A glutamine on a strand of the target, a bacterial PaaI family thioesterase, offers an amide that can both donate and accept hydrogen bonds. The binder is a nanobody. All structures and effects on binding described here are computed, not measured in a laboratory.

Target: MDKQALQAHFEQVLADAEPEFGKFFLARFYGLDIEYVGERCRVTLPIREHTLNPVGKLHGGVLATALDVSMGHLIHHVTGQGGSTVEMKIQYLRPADSGRIVCEACFLKQGRSLAFMESRATNEDGKLIAVATATWAMPKPQG

Starting nanobody: EVQLVESGGGVVQPGGSLRLSCVASRINFSYYMLAWYRQTPGNQRDWLATINAIRVTSYADSVKGRFTVSRDNAKNTVYLQMNSLRPEDTALYYCRDVVTSYWGQGTLVTVSS

Co-folded model of the target and the binder:
Amino acid sequence: MDKQALQAHFEQVLADAEPEFGKFFLARFYGLDIEYVGERCRVTLPIREHTLNPVGKLHGGVLATALDVSMGHLIHHVTGQGGSTVEMKIQYLRPADSGRIVCEACFLKQGRSLAFMESRATNEDGKLIAVATATWAMPKPQG
Amino acid sequence: EVQLVESGGGVVQPGGSLRLSCVASRINFSYYMLAWYRQTPGNQRDWLATINAIRVTSYADSVKGRFTVSRDNAKNTVYLQMNSLRPEDTALYYCRDVVTSYWGQGTLVTVSS
């Protein structure tokens, strides 16, 4: 690991991060690209040395962050506010060690105060890396 | 559960304008994001526009600059203002509640001379 390069990256992220959707520290530190395509939120996670676990594969917790961010940002996109993760279950189906992972979130079913959501993570070849399902507490509607 | 009712369709000449409405009948359901779609026979529904809970809008390239989506939350209504209509805009127009995945029944727009 090039510690000087990582230190410089960390300092740049501190300078640029803001406590806002799309700009918060983890999004910037992991290099997340967040976009909205149709009715879905797409989060692209580049695999970098600091995102790897000790065996040289994408860290499951980093991927969990990208999956969670994709669902939370979809809620923000539709409501203008934030929701809260109640629970999330992830199935890790394929390891990854390079390239980019795309997490794409959608709603499965929505009640008045809860939403049930899915995010699917695929690699550059289109193969399924992981699937998350989650329950989210929705924000109160603005009048 | 949620019922969406489109109205305002009709026959109009090319270059004309039409305003579609989408009214929700369920009082206790929150509208976060509504979308407009259209469909011609034998084809999939095409996305046209969305408007979220704080009135942020998005448009398909094919309608950008001609169509405007807006909402009146007091009336539980979303509108699609369609200007500079062309014969290729002839279609069945649907609104959709993005979060609940419910669709309306559709309203027909015919653009012909």

Numbering is sequential along each chain, not by an antibody scheme. Each candidate alters the working design, the best nanobody so far.

Where does F29Y, in CDR1, land relative to the starting design, which has no reliable placement on the target?

Prediction: Below it. Adding a hydroxyl to the ring leaves the placement uncertain, so no contacts explain the drop.

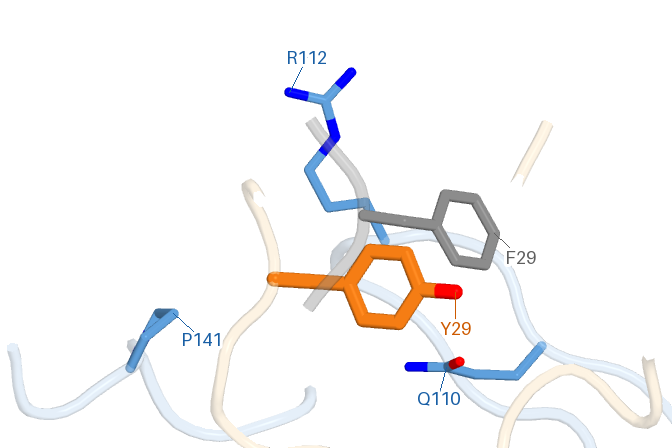
F29Y, with the old side chain in gray, the new one in orange, and target Gln110, Arg112 and Pro141 in blue. Here and below, any dashes link polar atoms that lie close in one sampled model; the text follows the consensus of the predictions, so the two can differ.

Does predicted binding get worse or better with F29L, which trades the same ring for a branched aliphatic side chain?

Prediction: Worse, most likely. Again there is no dependable complex to interpret, and the binder keeps Phe29.

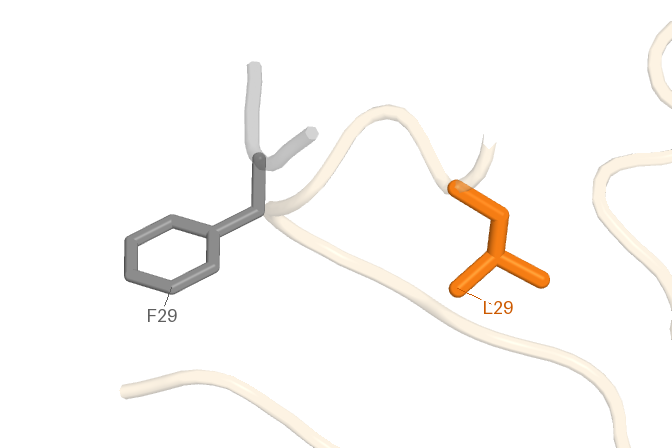
F29L, with the old binder laid onto the new pose and no target residue near enough to draw.

Could S101Q, at a CDR3 serine with no established contacts, boost predicted affinity?

Prediction: Yes, it likely does. The nanobody now adopts a definite position, with its Gln101 grazing target Phe107 and Leu108. Longer reach may help, though such light contact hardly explains the gain. S101Q enters the working design.

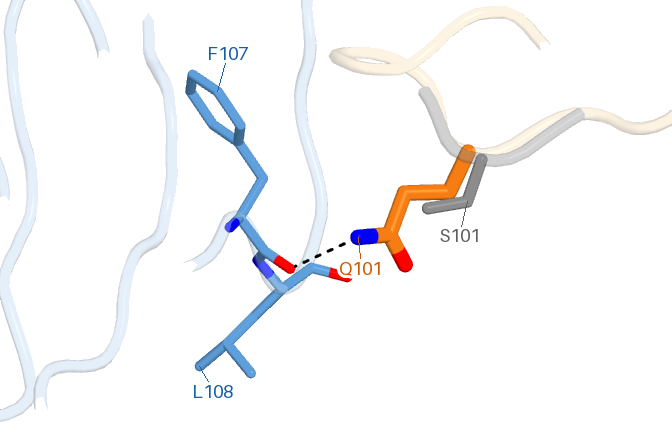
S101Q beside target Phe107 and Leu108.

What, is the effect of Y32I, at a CDR1 tyrosine resting against target Thr79 and Met138?

Prediction: Negative. Isoleucine keeps no consistent contact with the target, perhaps because it cannot reach as far as the ring.

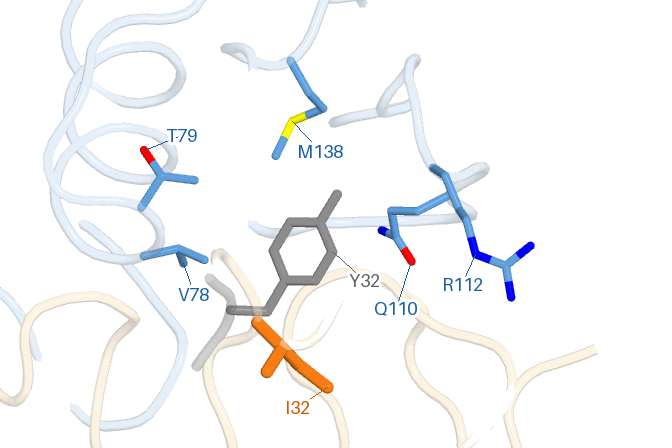
Y32I with target Val78, Thr79, Gln110, Arg112 and Met138.

How does S30F, at a CDR1 serine without a stable target partner, compare with the working design?

Prediction: It probably matches it. The new ring lies against target Pro141, a common aromatic pairing that brings no evident advantage here. The binder keeps Ser30.

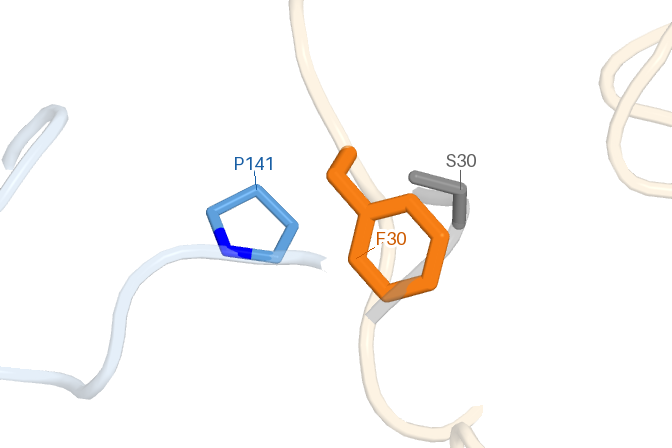
S30F near target Pro141, with the old binder laid onto the new pose.

Where does M33Y land, replacing a CDR1 methionine nestled against target His77 and Val78?

Prediction: Far below the working design. The complex becomes uncertain. A flexible methionine may fit a space that a broad, rigid ring cannot.

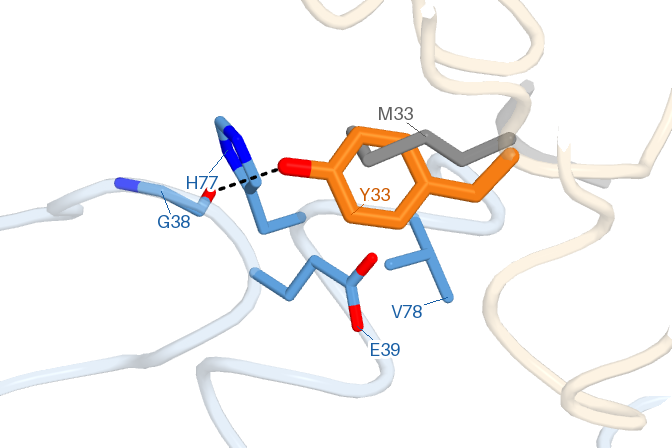
M33Y with target Gly38, Glu39, His77 and Val78.

Is modelled binding worse or better with Y32R, which puts a charge where tyrosine meets target Thr79 and Met138?

Prediction: Worse, most likely. The nanobody loses its defined placement. Arginine has length but no aromatic ring, suggesting that reach alone is insufficient.

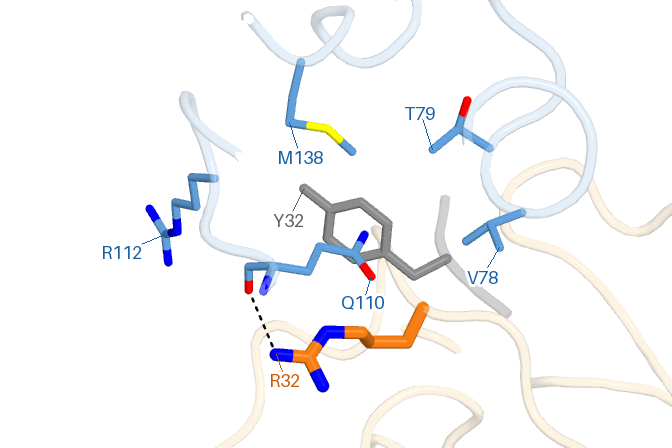
Y32R with target Val78, Thr79, Gln110, Arg112 and Met138.

Could Y31E, at a CDR1 tyrosine making no lasting target contact, raise predicted affinity?

Prediction: No, it likely reduces binding sharply. No reliable complex emerges, and direct contacts do not explain why. The ring may support the loop's shape, or the negative charge may be poorly tolerated.

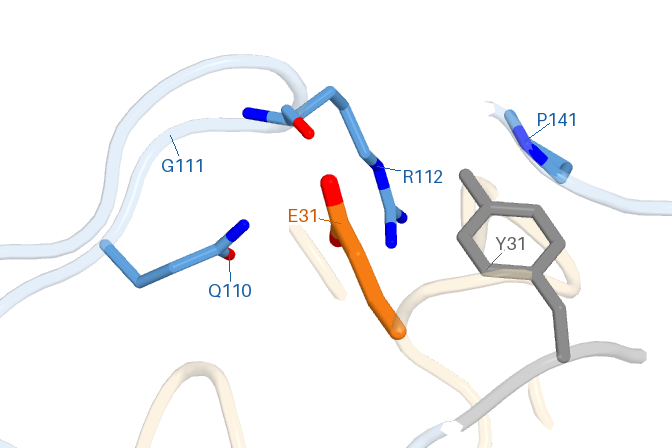
Y31E laid onto the earlier design's pose, with target Gln110, Gly111, Arg112 and Pro141.

What is the effect of Y32F, which removes the hydroxyl from the ring touching target Thr79 and Met138?

Prediction: Negative. Phenylalanine only brushes target Val78. Since isoleucine and arginine also fall short, this position seems to need ring and hydroxyl together.

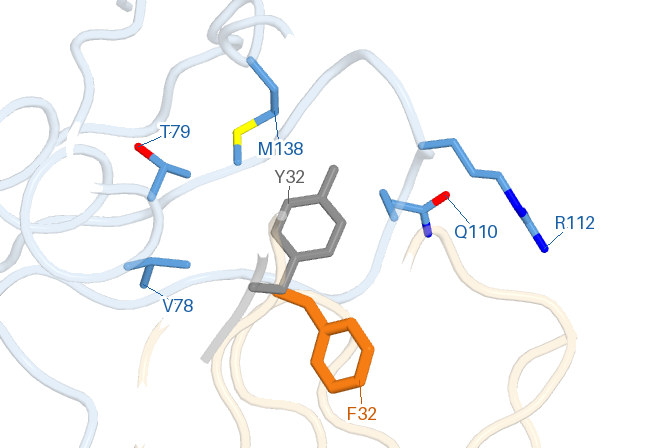
Y32F with target Val78, Thr79, Gln110, Arg112 and Met138.

How does Y31Q, placing a neutral amide where tyrosine has no regular target partner, compare with the working design?

Prediction: It probably underperforms. This is despite a hydrogen bond from the glutamine to the backbone of target Pro139 and contact with target Pro141. Losing the ring may hurt both candidates at this position, with glutamate's charge costing extra.

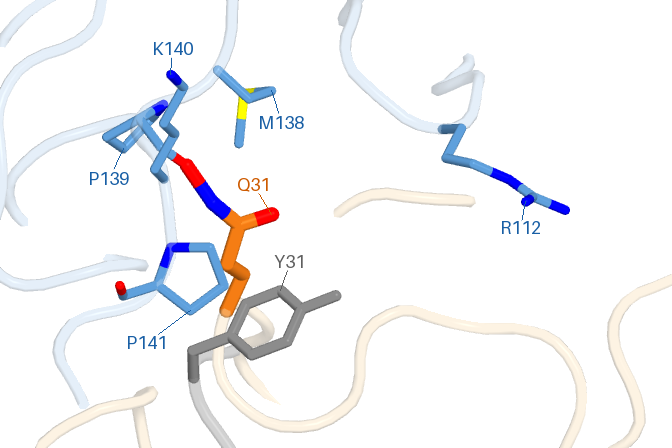
Y31Q with target Arg112, Met138, Pro139, Lys140 and Pro141.

Where does V99L land, lengthening a CDR3 valine seated among target Val78, Phe107 and Gln110?

Prediction: Below the working design. The nanobody can no longer be placed with confidence. Leucine is also hydrophobic, so size or branching probably matters.

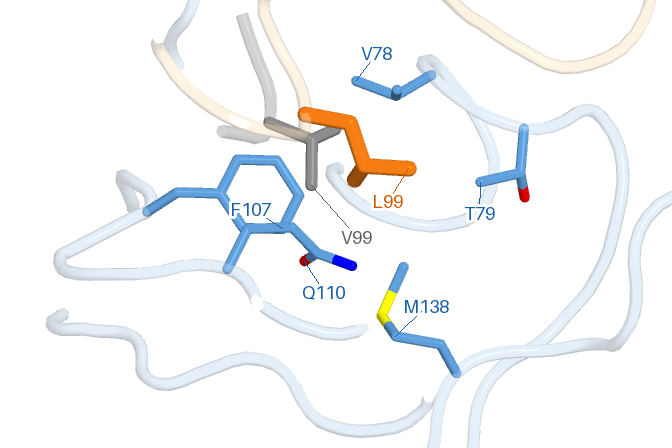
V99L with target Val78, Thr79, Phe107, Gln110 and Met138.

Does predicted binding worsen or improve with N52L, at a CDR2 asparagine that hydrogen-bonds to the backbone of target His77 and touches target Val78?

Prediction: It most likely worsens greatly. The binding position becomes unclear. Leucine is similar in size but cannot form that bond, which may leave a target backbone group without a partner.

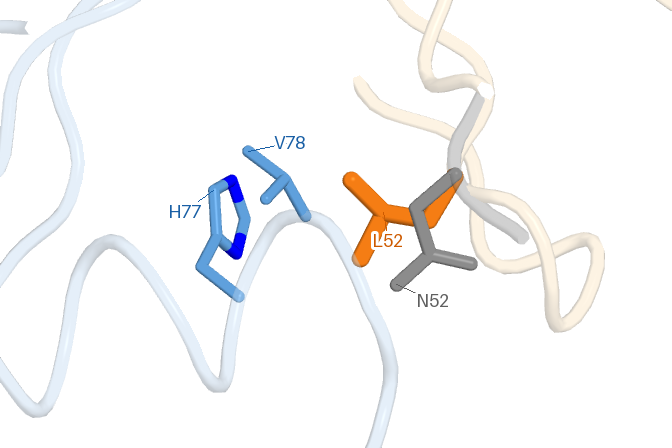
N52L laid onto the earlier design's pose, with target His77 and Val78.

Could V99Y boost expected affinity by setting a ring where valine meets target Val78, Phe107 and Gln110?

Prediction: No, binding likely falls steeply. No convincing complex remains. Tyrosine costs more than leucine, consistent with a tight space that suits a compact side chain.

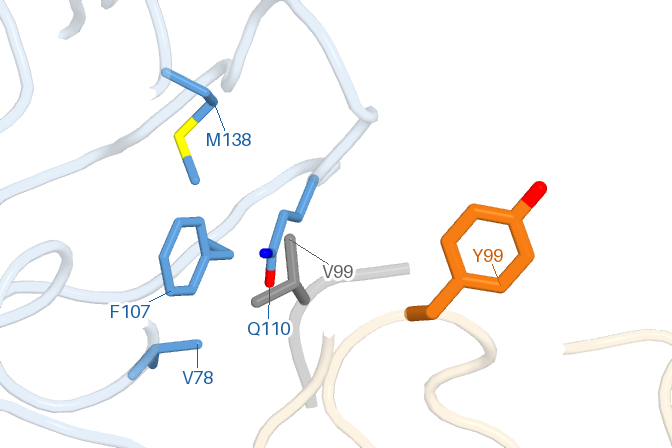
V99Y with target Val78, Phe107, Gln110 and Met138.

What is the effect of T100G, which removes the side chain of a CDR3 threonine that just skims target Gln110?

Prediction: Strongly positive. The backbones of binder Gly100 and Ser30 now both hydrogen-bond to target Gln110. Binder Tyr32 also settles against that glutamine, and binder Gln101 against target Phe107. Binder Tyr37 and Arg96 lose their packing against target Glu39, though both have polar interactions with it. Glycine's small size and backbone freedom may let CDR1 and CDR3 close around the target's glutamine. T100G joins the working design.

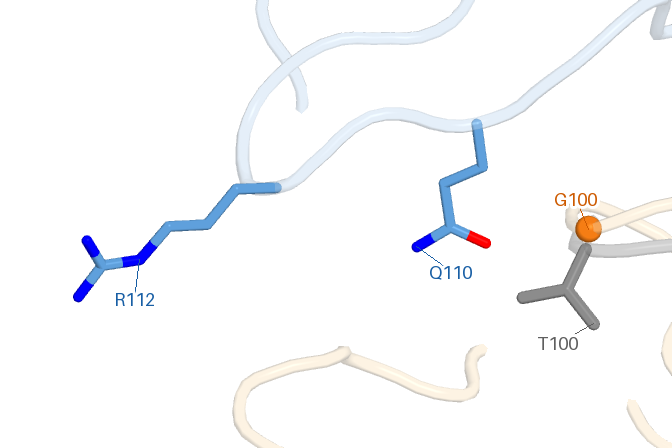
T100G with target Gln110 and Arg112.

How does Y32F compare with this updated working design? Here the tyrosine contacts target Val78, Thr79, Gln110, Met138 and Pro141, and hydrogen-bonds to the backbone of target Pro139.

Prediction: It probably underperforms by a wide margin. Phenylalanine holds no stable contact, binder Ser30 loses its bond to target Gln110, and binder Ala53 parts from target Thr79. Binder Tyr31 now touches target Gln110 and Met138 and bonds to the backbone of target Pro139, without making up the loss. The missing hydroxyl plausibly anchors the arrangement of CDR1.

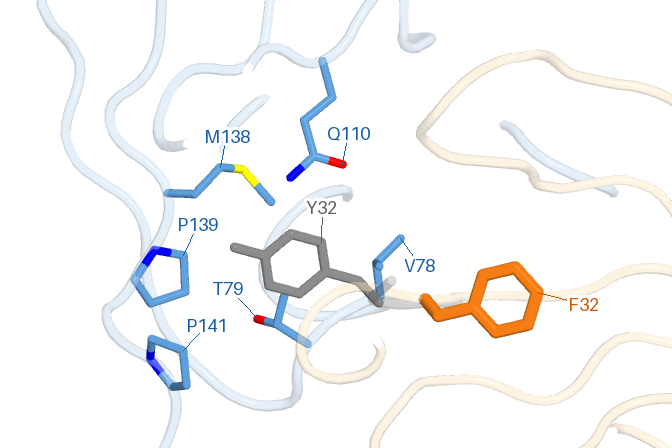
Y32F with target Val78, Thr79, Gln110, Met138, Pro139 and Pro141.

Which design comes out best overall?

The nanobody carrying T100G/S101Q is predicted to bind far better than the start, with a confidently modelled interface.

Final sequence: EVQLVESGGGVVQPGGSLRLSCVASRINFSYYMLAWYRQTPGNQRDWLATINAIRVTSYADSVKGRFTVSRDNAKNTVYLQMNSLRPEDTALYYCRDVVGQYWGQGTLVTVSS

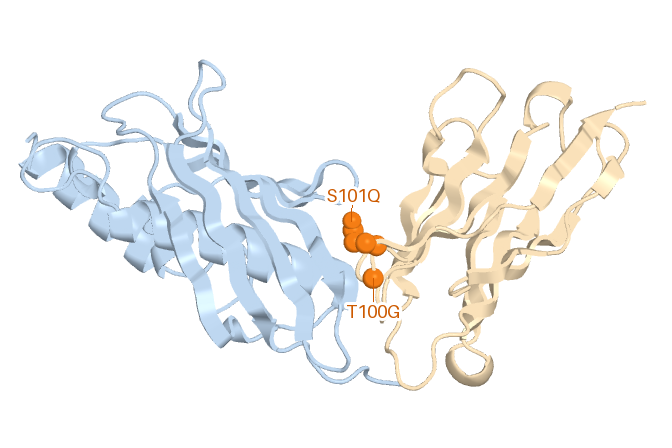
The final complex, with the target in pale blue, the binder in pale orange and T100G/S101Q marked by orange spheres.

What does this target want from a binder?

The predictions favor surrounding target Gln110, with backbone hydrogen bonds from binder Ser30 and Gly100 and packing from binder Phe29, Tyr32 and Val99. In CDR3, they prefer a compact valine at 99, glycine at 100 and glutamine at 101, beside target Phe107. Binder position 32 calls for tyrosine, whose hydroxyl can reach the backbone of target Pro139.

Target His77 and Val78 are best served by the binder's flexible Met33 and hydrogen-bonding Asn52. Binder Ala53 adds a backbone-to-backbone bond with target Val78, while target Glu39 takes a hydrogen bond from binder Tyr37 and a salt bridge from binder Arg96, though no substitution tests these positions.

On the binder, the predictions argue against extra bulk at 33 or 99, a nonpolar replacement at 52, and giving up Tyr31 or Tyr32, even when the substitute makes new contacts.